Mutants of a nanobody modelled against a DUF952 domain-containing protein

The target is a DUF952 domain-containing protein from Frankiaceae. Its site centres on a largely hydrophobic strand, flanked by helical residues and a C-terminal tail that ends in tryptophan.

Target sequence: MICHLVGRSEWAAGADGYRPASLASEGFIHFSAPEQAVATANRYYAGRADLLLVVVNPERLSAELRWEPPAPVTPAGQAPAGGTPAPGELFPHLYGTIDTAAVTIVVPFPPDPDGVFRVLPSLW

Starting nanobody (VHH) sequence: QLQLVESGGGLVQAGGSMRLSCAASGTISNLPYGWHRQAPGKQRELVAKIEGTTPWYDDSVKGRFTISRDNTKNTVYLQMNSLKVEDTAVYYCAALNRGPVIYLYWGQGTQVTVSS

Here is the predicted structure of the unmutated complex.
């Protein structure tokens, strides 16, 4: 399975078709493997109390999924609390929209009280 | 959107009993529900859940805690007996919606403190 991190209001705004900004600007939606998601949350979303973890079964996606190096960090994208990705680390990039049938579950993903993400939420 | 509100927490002596309630806004009679707890400095853990009529309990609470549902009141309960100091935690009600996409919803939590 793979995971997508998104703010609650941005996810809700996609009720008729979720299209994050990266789909237009980069051509794909950013995902993480489960073992990458905590680091990704700290890297790009430190202290965010409004994150959702969108859990996806990649076998049910219709768009092309590629495992690629992370997008280049812009000069304004300073090194976040979660560090930088490891050299040669690949991330899942979805070149299209997320099929509703591929979404297994959506769960809140809050940080610990000190603003740091440490563990993926236990599910049900 | 489903909202969950816990109540019934407080201070209790070890060996005592307490019942937690989770009231839901909206349709709840067929939803899966669960109780989680988070002790200071620890991660949130599932302690009990009910899916349909089938309960499940974590080994640490089995035989002491009972989850139940009252569909006429849109309320889920956790009966906690033989309480121990290690049961001290914030207790959270959780539910899954029904729909094309499954969402997990949380309540705000209720503090349970077990004194020796």
């Amino acid at each position: 399975m793979i995971c997508h991190l998104v703010g609650r209001s941005e996810w809700a705004a996609g009720a008729d078709g979720y299209r994050p900004a990266s789909l237009a600007s980069e051509g794909f939606i950013h995902f993480s493997a489960p073992e990458q998601a905590v680091a990704t949350a700290n890297r790009y979303y430190a202290g965010r109390a409004d994150l959702l973890l969108v859990v996806v079964n990649p076998e049910r996606l219709s768009a092309e999924l590629r495992w690629e190096p992370p997008a280049p960090v812009t000069p304004a994208g300073q090194a976040p609390a979660g560090g930088t990705p490891a050299p040669g680390e690949l991330f899942p990039h979805l070149y299209g929209t997320i099929d509703t049938a591929a979404v297994t579950i959506v769960v809140p993903f809050p940080p610990d009280p000190d603003g740091v993400f440490r563990v993926l939420p236990s599910l049900w | 959107q489903l909202q969950l509100v816990e109540s019934g927490g407080g201070l209790v002596q070890a060996g005592g009993s307490m019942r937690l309630s989770c009231a839901a806004s909206g349709t709840i009679s067929n939803l899966p529900y669960g109780w989680h707890r988070q002790a200071p400095g620890k991660q949130r853990e599932l302690v009990a859940k009910i899916e349909g009529t089938t309960p499940w309990y974590d080994d640490s609470v089995k035989g002491r805690f009972t989850i139940s549902r009252d569909n006429t009141k849109n309320t889920v309960y956790l009966q906690m007996n033989s309480l121990k100091v290690e049961d001290t935690a914030v207790y959270y009600c959780a539910a899954l919606n029904r729909g094309p996409v499954i969402y997990l919803y949380w309540g705000q939590g209720t503090q349970v403190t077990v004194s020796s």

Numbering is sequential along each chain and follows no antibody scheme. The target's strand spans T104 to P108, with R8, W11, T100 and V103 nearby, and the tail comprises S122, L123 and W124. The binder's CDR3 lies along the strand, and several binder side chains surround W124. All structures and outcomes here are computed rather than measured, so every binding effect is a prediction. Each mutant is made from and compared with the parent sequence, meaning the best design up to that point.

The first mutation is I to V at position 102, where the binder's isoleucine rests against target I105 and shares a backbone hydrogen bond with V106. Predicted binding under this mutation is severely impaired. No reliable pose emerges, which suggests that the starting interface cannot spare even one methyl group here.

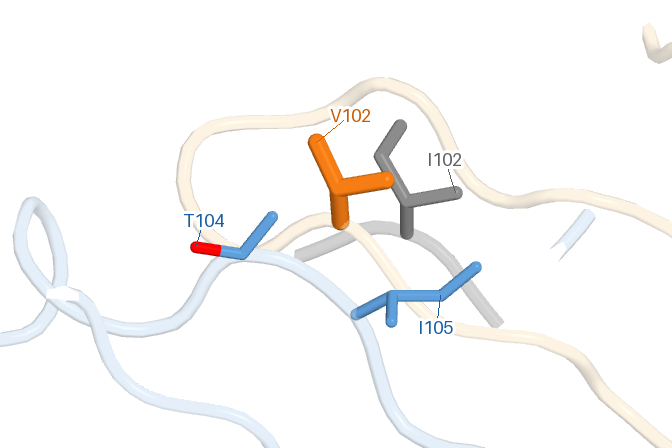
I to V at position 102 beside target T104 and I105, with the old side chain gray, the new one orange and target residues blue. The close-ups each come from a single predicted structure, whose polar contacts are dashed; the text goes by what most predictions agree on, which may be fewer bonds.

The next mutant combines Y to M at position 33, V to I at position 101 and I to V at position 102. Binder Y33 grazes target W124, V101 only brushes target T100, V103 and V106, and I102 lies against I105. Grafting these mutations onto the parent sequence improves its modelled grip, and all three are carried forward. I101 now packs against T100 and V103, V102 keeps the contacts of isoleucine, and M33 remains marginal. Fuller packing at 101 may offset a valine that is harmful alone, although its effect is not separated from that of M33.

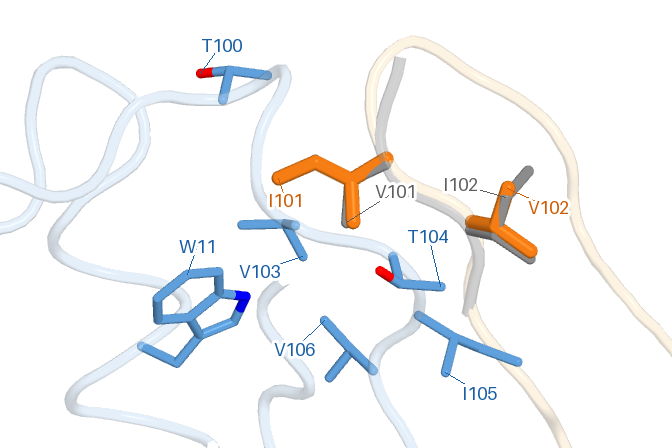
I to V at position 102 and V to I at position 101, with target W11, T100 and V103 to V106.

In CDR1, P to Y at position 32 replaces a proline that sits against target W124. This binder is predicted to be much weaker than the parent sequence. It cannot be placed with confidence, perhaps because the large ring crowds the tryptophan.

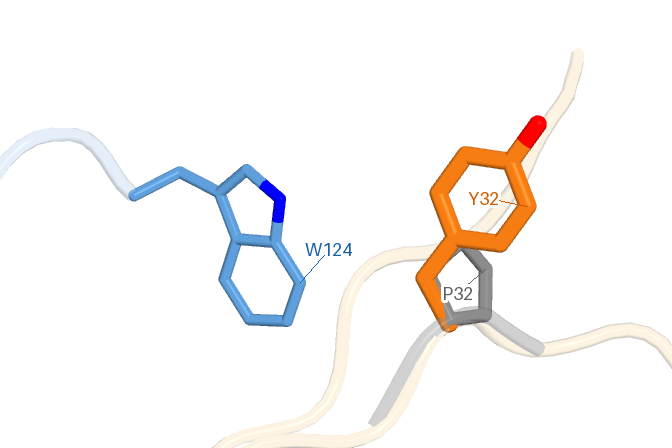
P to Y at position 32, overlaid on the parent pose near target W124.

Another mutant carries I to Y at position 101, Y to R at position 103 and L to A at position 104. In the parent, I101 meets target T100 and V103, Y103 hydrogen-bonds to W11 and lies against W11 and V106, and L104 contacts V106, V107 and W124. If these mutations are introduced, binding is expected to weaken sharply. There is no dependable pose. Disrupted hydrophobic packing along the strand is a plausible cause, but no single mutation can be blamed.

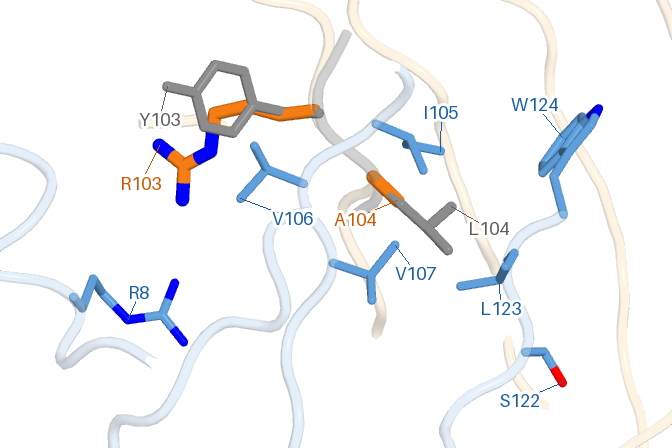
L to A at position 104 and Y to R at position 103, overlaid on the parent pose with target R8, I105 to V107 and S122 to W124.

L to I at position 96, P to Q at position 100 and Y to I at position 103 are made together. Binder L96 leans on target W124, P100 just reaches T100, and Y103 engages W11 and V106. The computed result is a large regression from the parent sequence. The complex is left uncertain. Isoleucine cannot supply the tyrosine's ring or hydroxyl, though the other two mutations may also contribute.

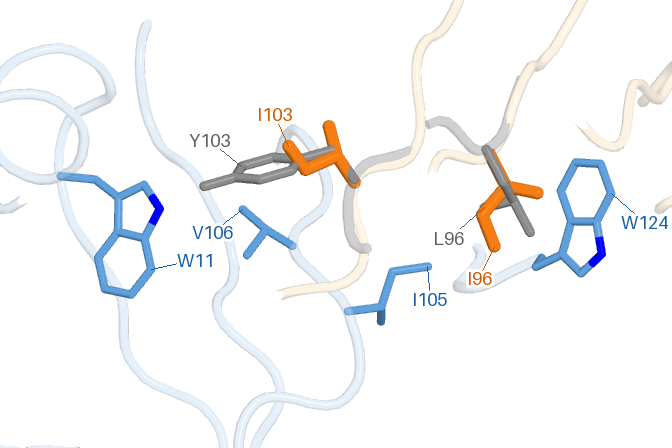
Y to I at position 103 and L to I at position 96, overlaid on the parent pose with target W11, I105, V106 and W124.

V to Y at position 102 enlarges the binder residue that touches target I105 and pairs with the V106 backbone. Swapping in tyrosine is predicted to leave a far weaker binder. Both local contacts survive, but the binder moves and its framework W106 loses its packing against target S122. The ring seems to fit only at the expense of the wider interface.

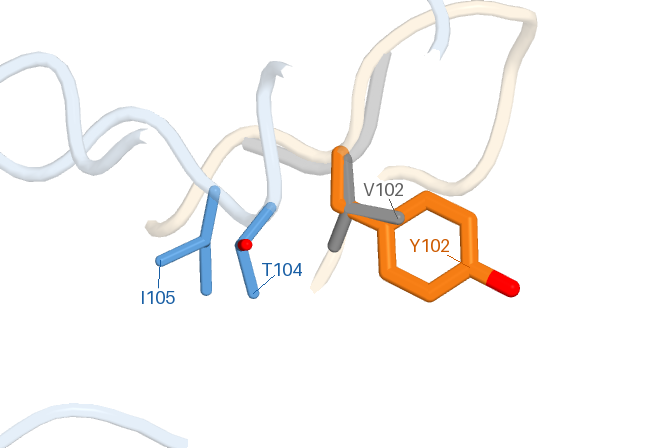
V to Y at position 102, with target T104 and I105.

W to T at position 56 alters a CDR2 residue that makes no consistent contact with the target. Predicted binding under this mutation is improved, and the mutant becomes the parent sequence. Threonine makes no consistent contact either, so the contacts do not explain the gain.

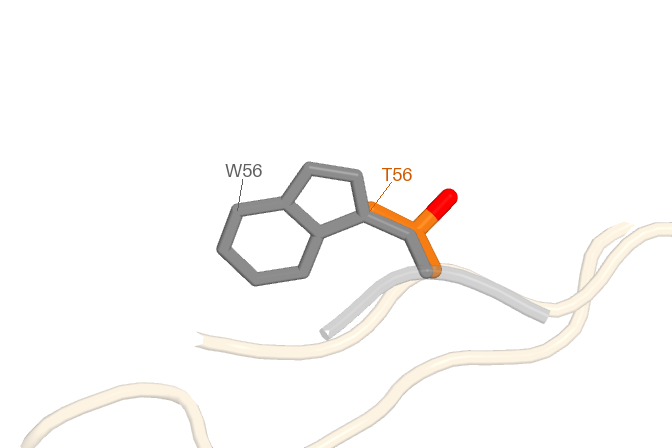
W to T at position 56, with no target residue near enough to be drawn.

Also in CDR2, E to M at position 51 removes a charged residue that has no lasting contact with the target. Placing it in the parent sequence greatly loosens the modelled grip. No trustworthy pose results, and the contacts offer no reason. An indirect effect on the binder's surface near target W124 is one possibility.

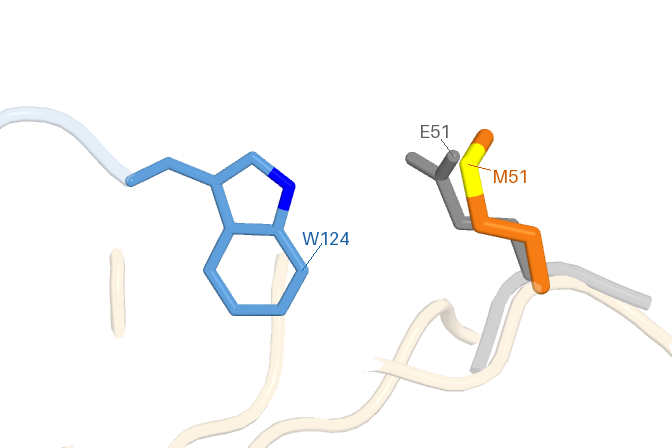
E to M at position 51, overlaid on the parent pose near target W124.

L to V at position 96 shortens a CDR3 side chain that lies against target W124. The resulting binder is computed to be much weaker than the parent sequence. Its placement is uncertain, possibly because the shorter, beta-branched valine cannot support the indole ring as leucine does.

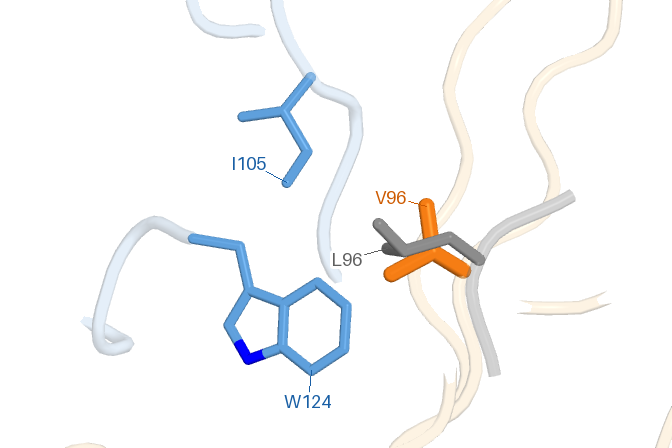
L to V at position 96, with target I105 and W124.

M to F at position 33 puts an aromatic ring where the binder's methionine skims target W124. With phenylalanine introduced, binding is expected to stay about the same, and the parent keeps methionine. F33 also only skims W124, while binder H36 loses its contact with that residue. All three side chains seen at 33 stay peripheral, which may explain the tolerance.

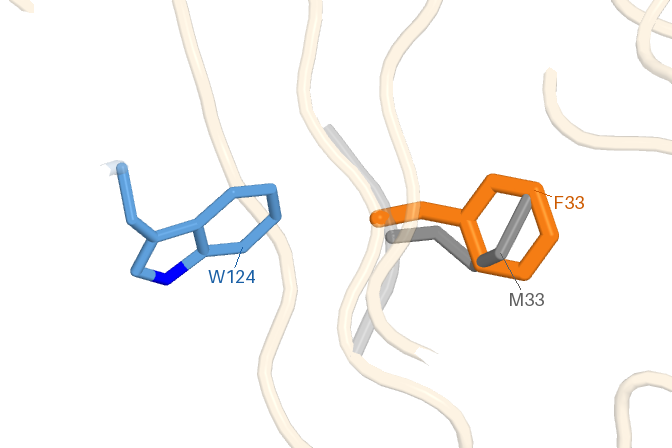
M to F at position 33, with target W124.

A to V at position 94 adds bulk at the base of CDR3, where alanine touches target W124. The prediction is a steep regression from the parent sequence. No convincing complex forms in the model. Alanine probably leaves room for the tryptophan that valine's extra methyl groups would take up.

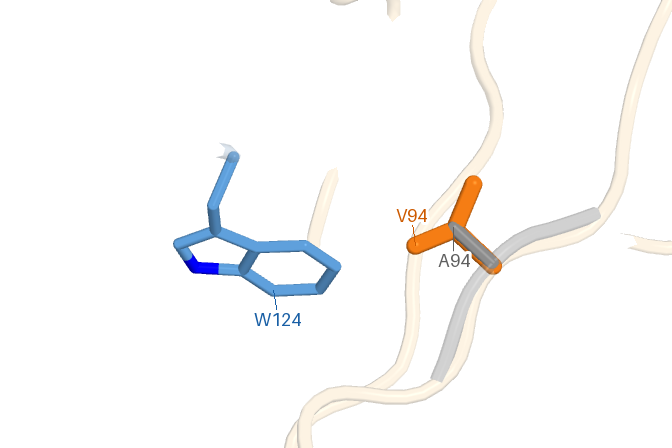
A to V at position 94, overlaid on the parent pose near target W124.

Y to P at position 103 removes the binder tyrosine that hydrogen-bonds to target W11 and covers W11 and V106. The swap is expected to leave a much poorer binder. The pose is unresolved. Proline lacks both the aromatic ring and a backbone amide hydrogen, and it may distort the segment that pairs with the target strand.

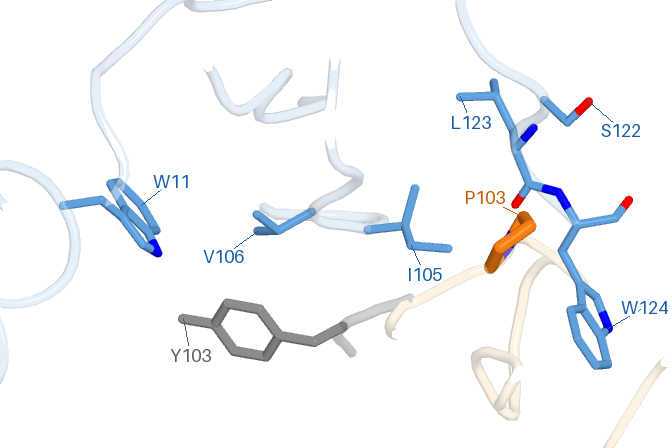
Y to P at position 103, overlaid on the parent pose with target W11, I105, V106 and S122 to W124.

I to M at position 101 changes the binder residue seated against target T100 and V103. Modelled binding under this mutation is heavily impaired. The mutant finds no reliable orientation. Methionine is hydrophobic but flexible and unbranched, so the shape or strand preference of isoleucine may be what matters.

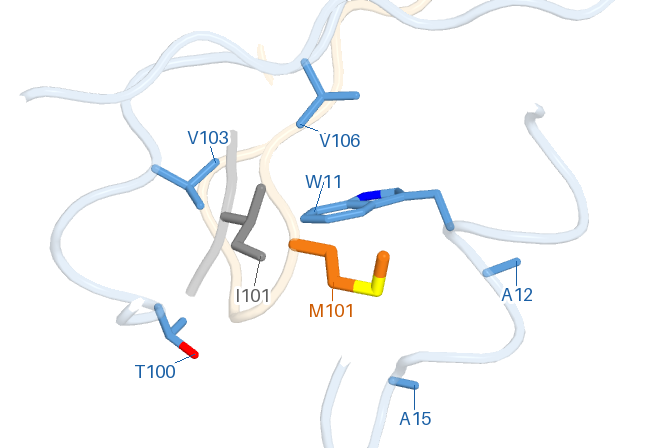
I to M at position 101, with target W11, A12, A15, T100, V103 and V106.

T to S at position 54, P to G at position 100 and V to I at position 102 form the next mutant. Binder T54 has no regular target partner, P100 lightly touches target T100, and V102 contacts I105 and V106. Grafting the set onto the parent sequence loosens its predicted grip considerably. No clear pose is obtained. Glycine in place of proline could make CDR3 too mobile, but the three effects cannot be separated.

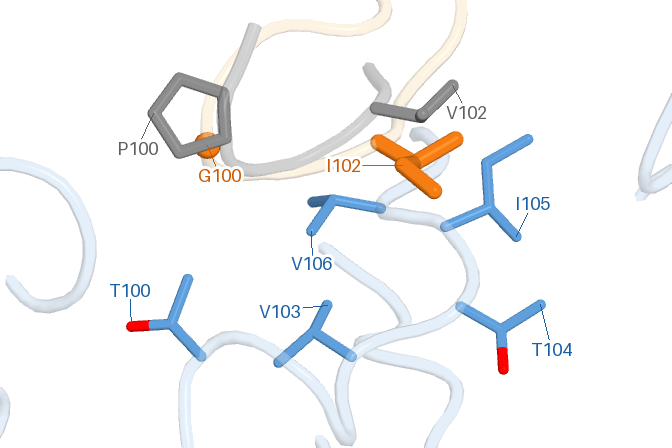
V to I at position 102 and P to G at position 100, overlaid on the parent pose with target T100 and V103 to V106.

P to D at position 32 puts a small acidic residue where the binder's proline meets target W124. This binder is predicted to be stronger than the parent sequence and replaces it. D32 itself hardly reaches W124. Elsewhere, binder Q1 gains a hydrogen bond and packing with target R8, binder R44 meets S122, and binder W106 leaves P108. The benefit may therefore come from a small resettling of the framework contacts.

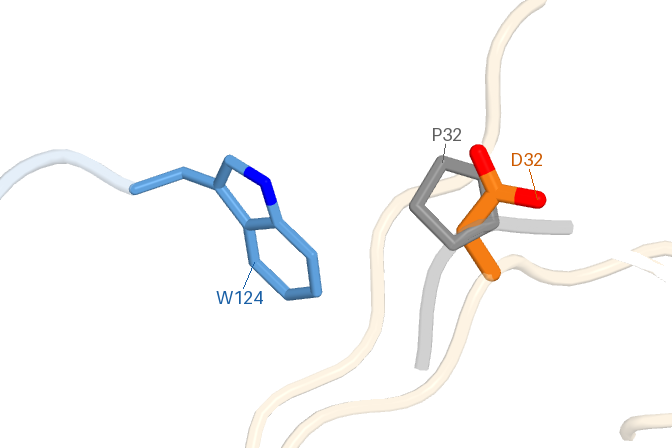
P to D at position 32, with target W124.

L to I at position 104 moves a branch point in a binder residue that now touches target I105, V107, L123 and W124 and shares a backbone hydrogen bond with V106. If isoleucine is introduced, binding is expected to weaken greatly. The model gives no secure pose. Because the two residues are isomers, the space between strand and tail appears to select for shape.

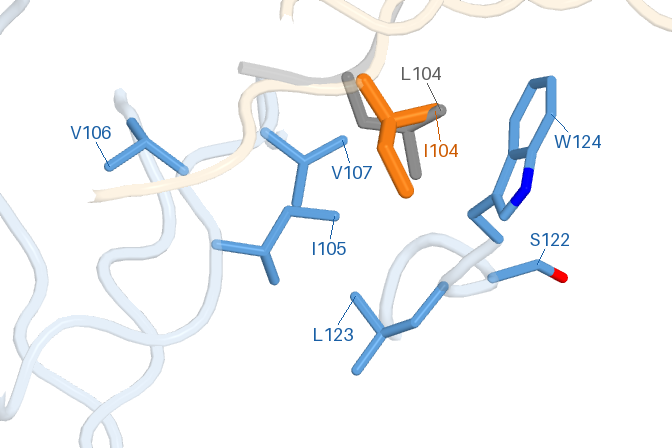
L to I at position 104, overlaid on the parent pose with target I105 to V107 and S122 to W124.

I to A at position 101 trims a binder side chain that, in this parent, covers target T100, V103 and V106. The computed outcome is a major regression. The binder has no well-defined placement, plausibly because a single methyl group leaves this patch unfilled.

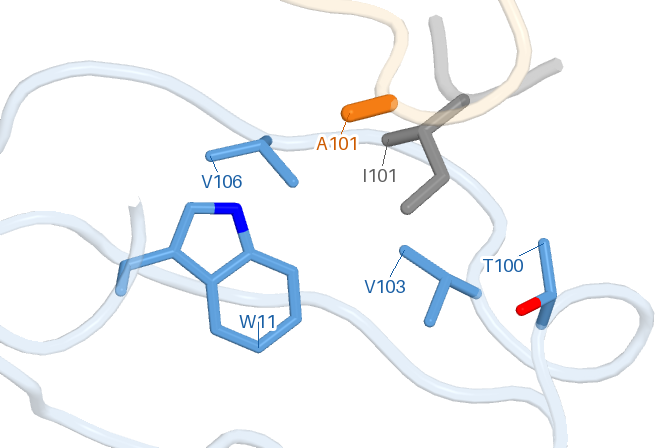
I to A at position 101, overlaid on the parent pose with target W11, T100, V103 and V106.

A further mutant combines Y to S at position 103, L to R at position 104 and Y to R at position 105. Binder Y103 engages target W11 and V106, L104 bridges the strand and tail, and Y105 rests on P108. Swapping in all three is predicted to leave a far weaker binder. The pose changes, S103 and R105 make no stable contacts, and R104 hydrogen-bonds to the backbone of target L123. Binder D32 and L46 now pack against W124 and L96 against L123, while Q1 and R44 lose their hold on target R8 and S122. These more polar side chains probably suit the hydrophobic strand poorly, although their individual shares are unknown.

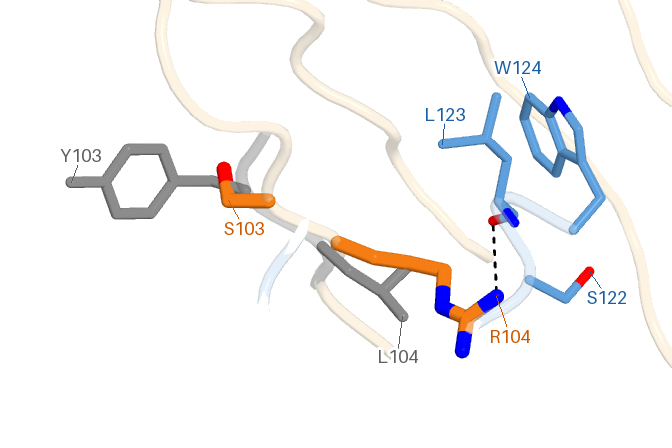
L to R at position 104 and Y to S at position 103, with the parent overlaid on the mutant's pose beside target S122, L123 and W124.

The best design overall carries P to D at position 32, Y to M at position 33, W to T at position 56, V to I at position 101 and I to V at position 102. It is predicted to bind far better than the starting nanobody, and its interface is modelled with confidence.

Final sequence: QLQLVESGGGLVQAGGSMRLSCAASGTISNLDMGWHRQAPGKQRELVAKIEGTTPTYDDSVKGRFTISRDNTKNTVYLQMNSLKVEDTAVYYCAALNRGPIVYLYWGQGTQVTVSS

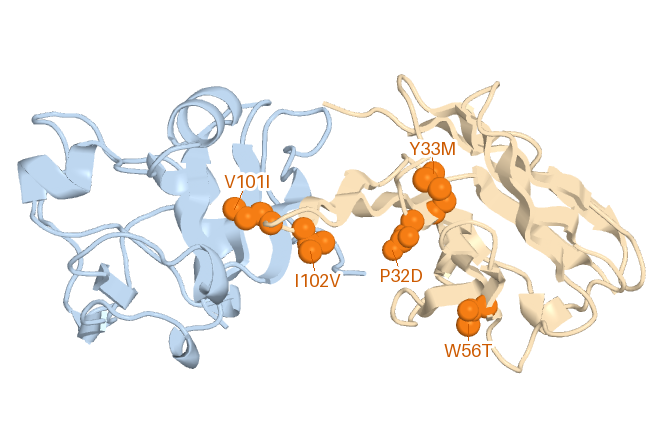
The whole final complex, with the target pale blue, the binder pale orange and side chains that differ from the start as orange spheres.

The predictions favor a binder whose CDR3 pairs with the backbone of target V106 through positions 102 and 104 and presents closely fitted hydrophobic side chains. They favor isoleucine at 101 against target T100, V103 and V106, tyrosine at 103 against W11, and leucine at 104 between the strand and tail. Position 102 suits a compact branched residue against I105, with valine supported only alongside M33 and I101. Target W124 is enclosed by binder H36, K49, A94, L96 and L104, where 94 is best kept small and 96 kept as leucine. At the edges, binder Q1 meets target R8 and P108, Y105 meets P108, and R44 and W106 meet S122.

Outside this core, the models prefer aspartate at binder position 32, glutamate at 51 and threonine at 56, despite little or no direct contact, and they accept methionine or phenylalanine at 33. They disfavor tyrosine at 32 or 102, methionine or alanine at 101, proline at 103, and joint replacement of 103 to 105 with small polar and charged residues. Even conservative hydrophobic exchanges at 94, 96 and 104 carry a large predicted cost.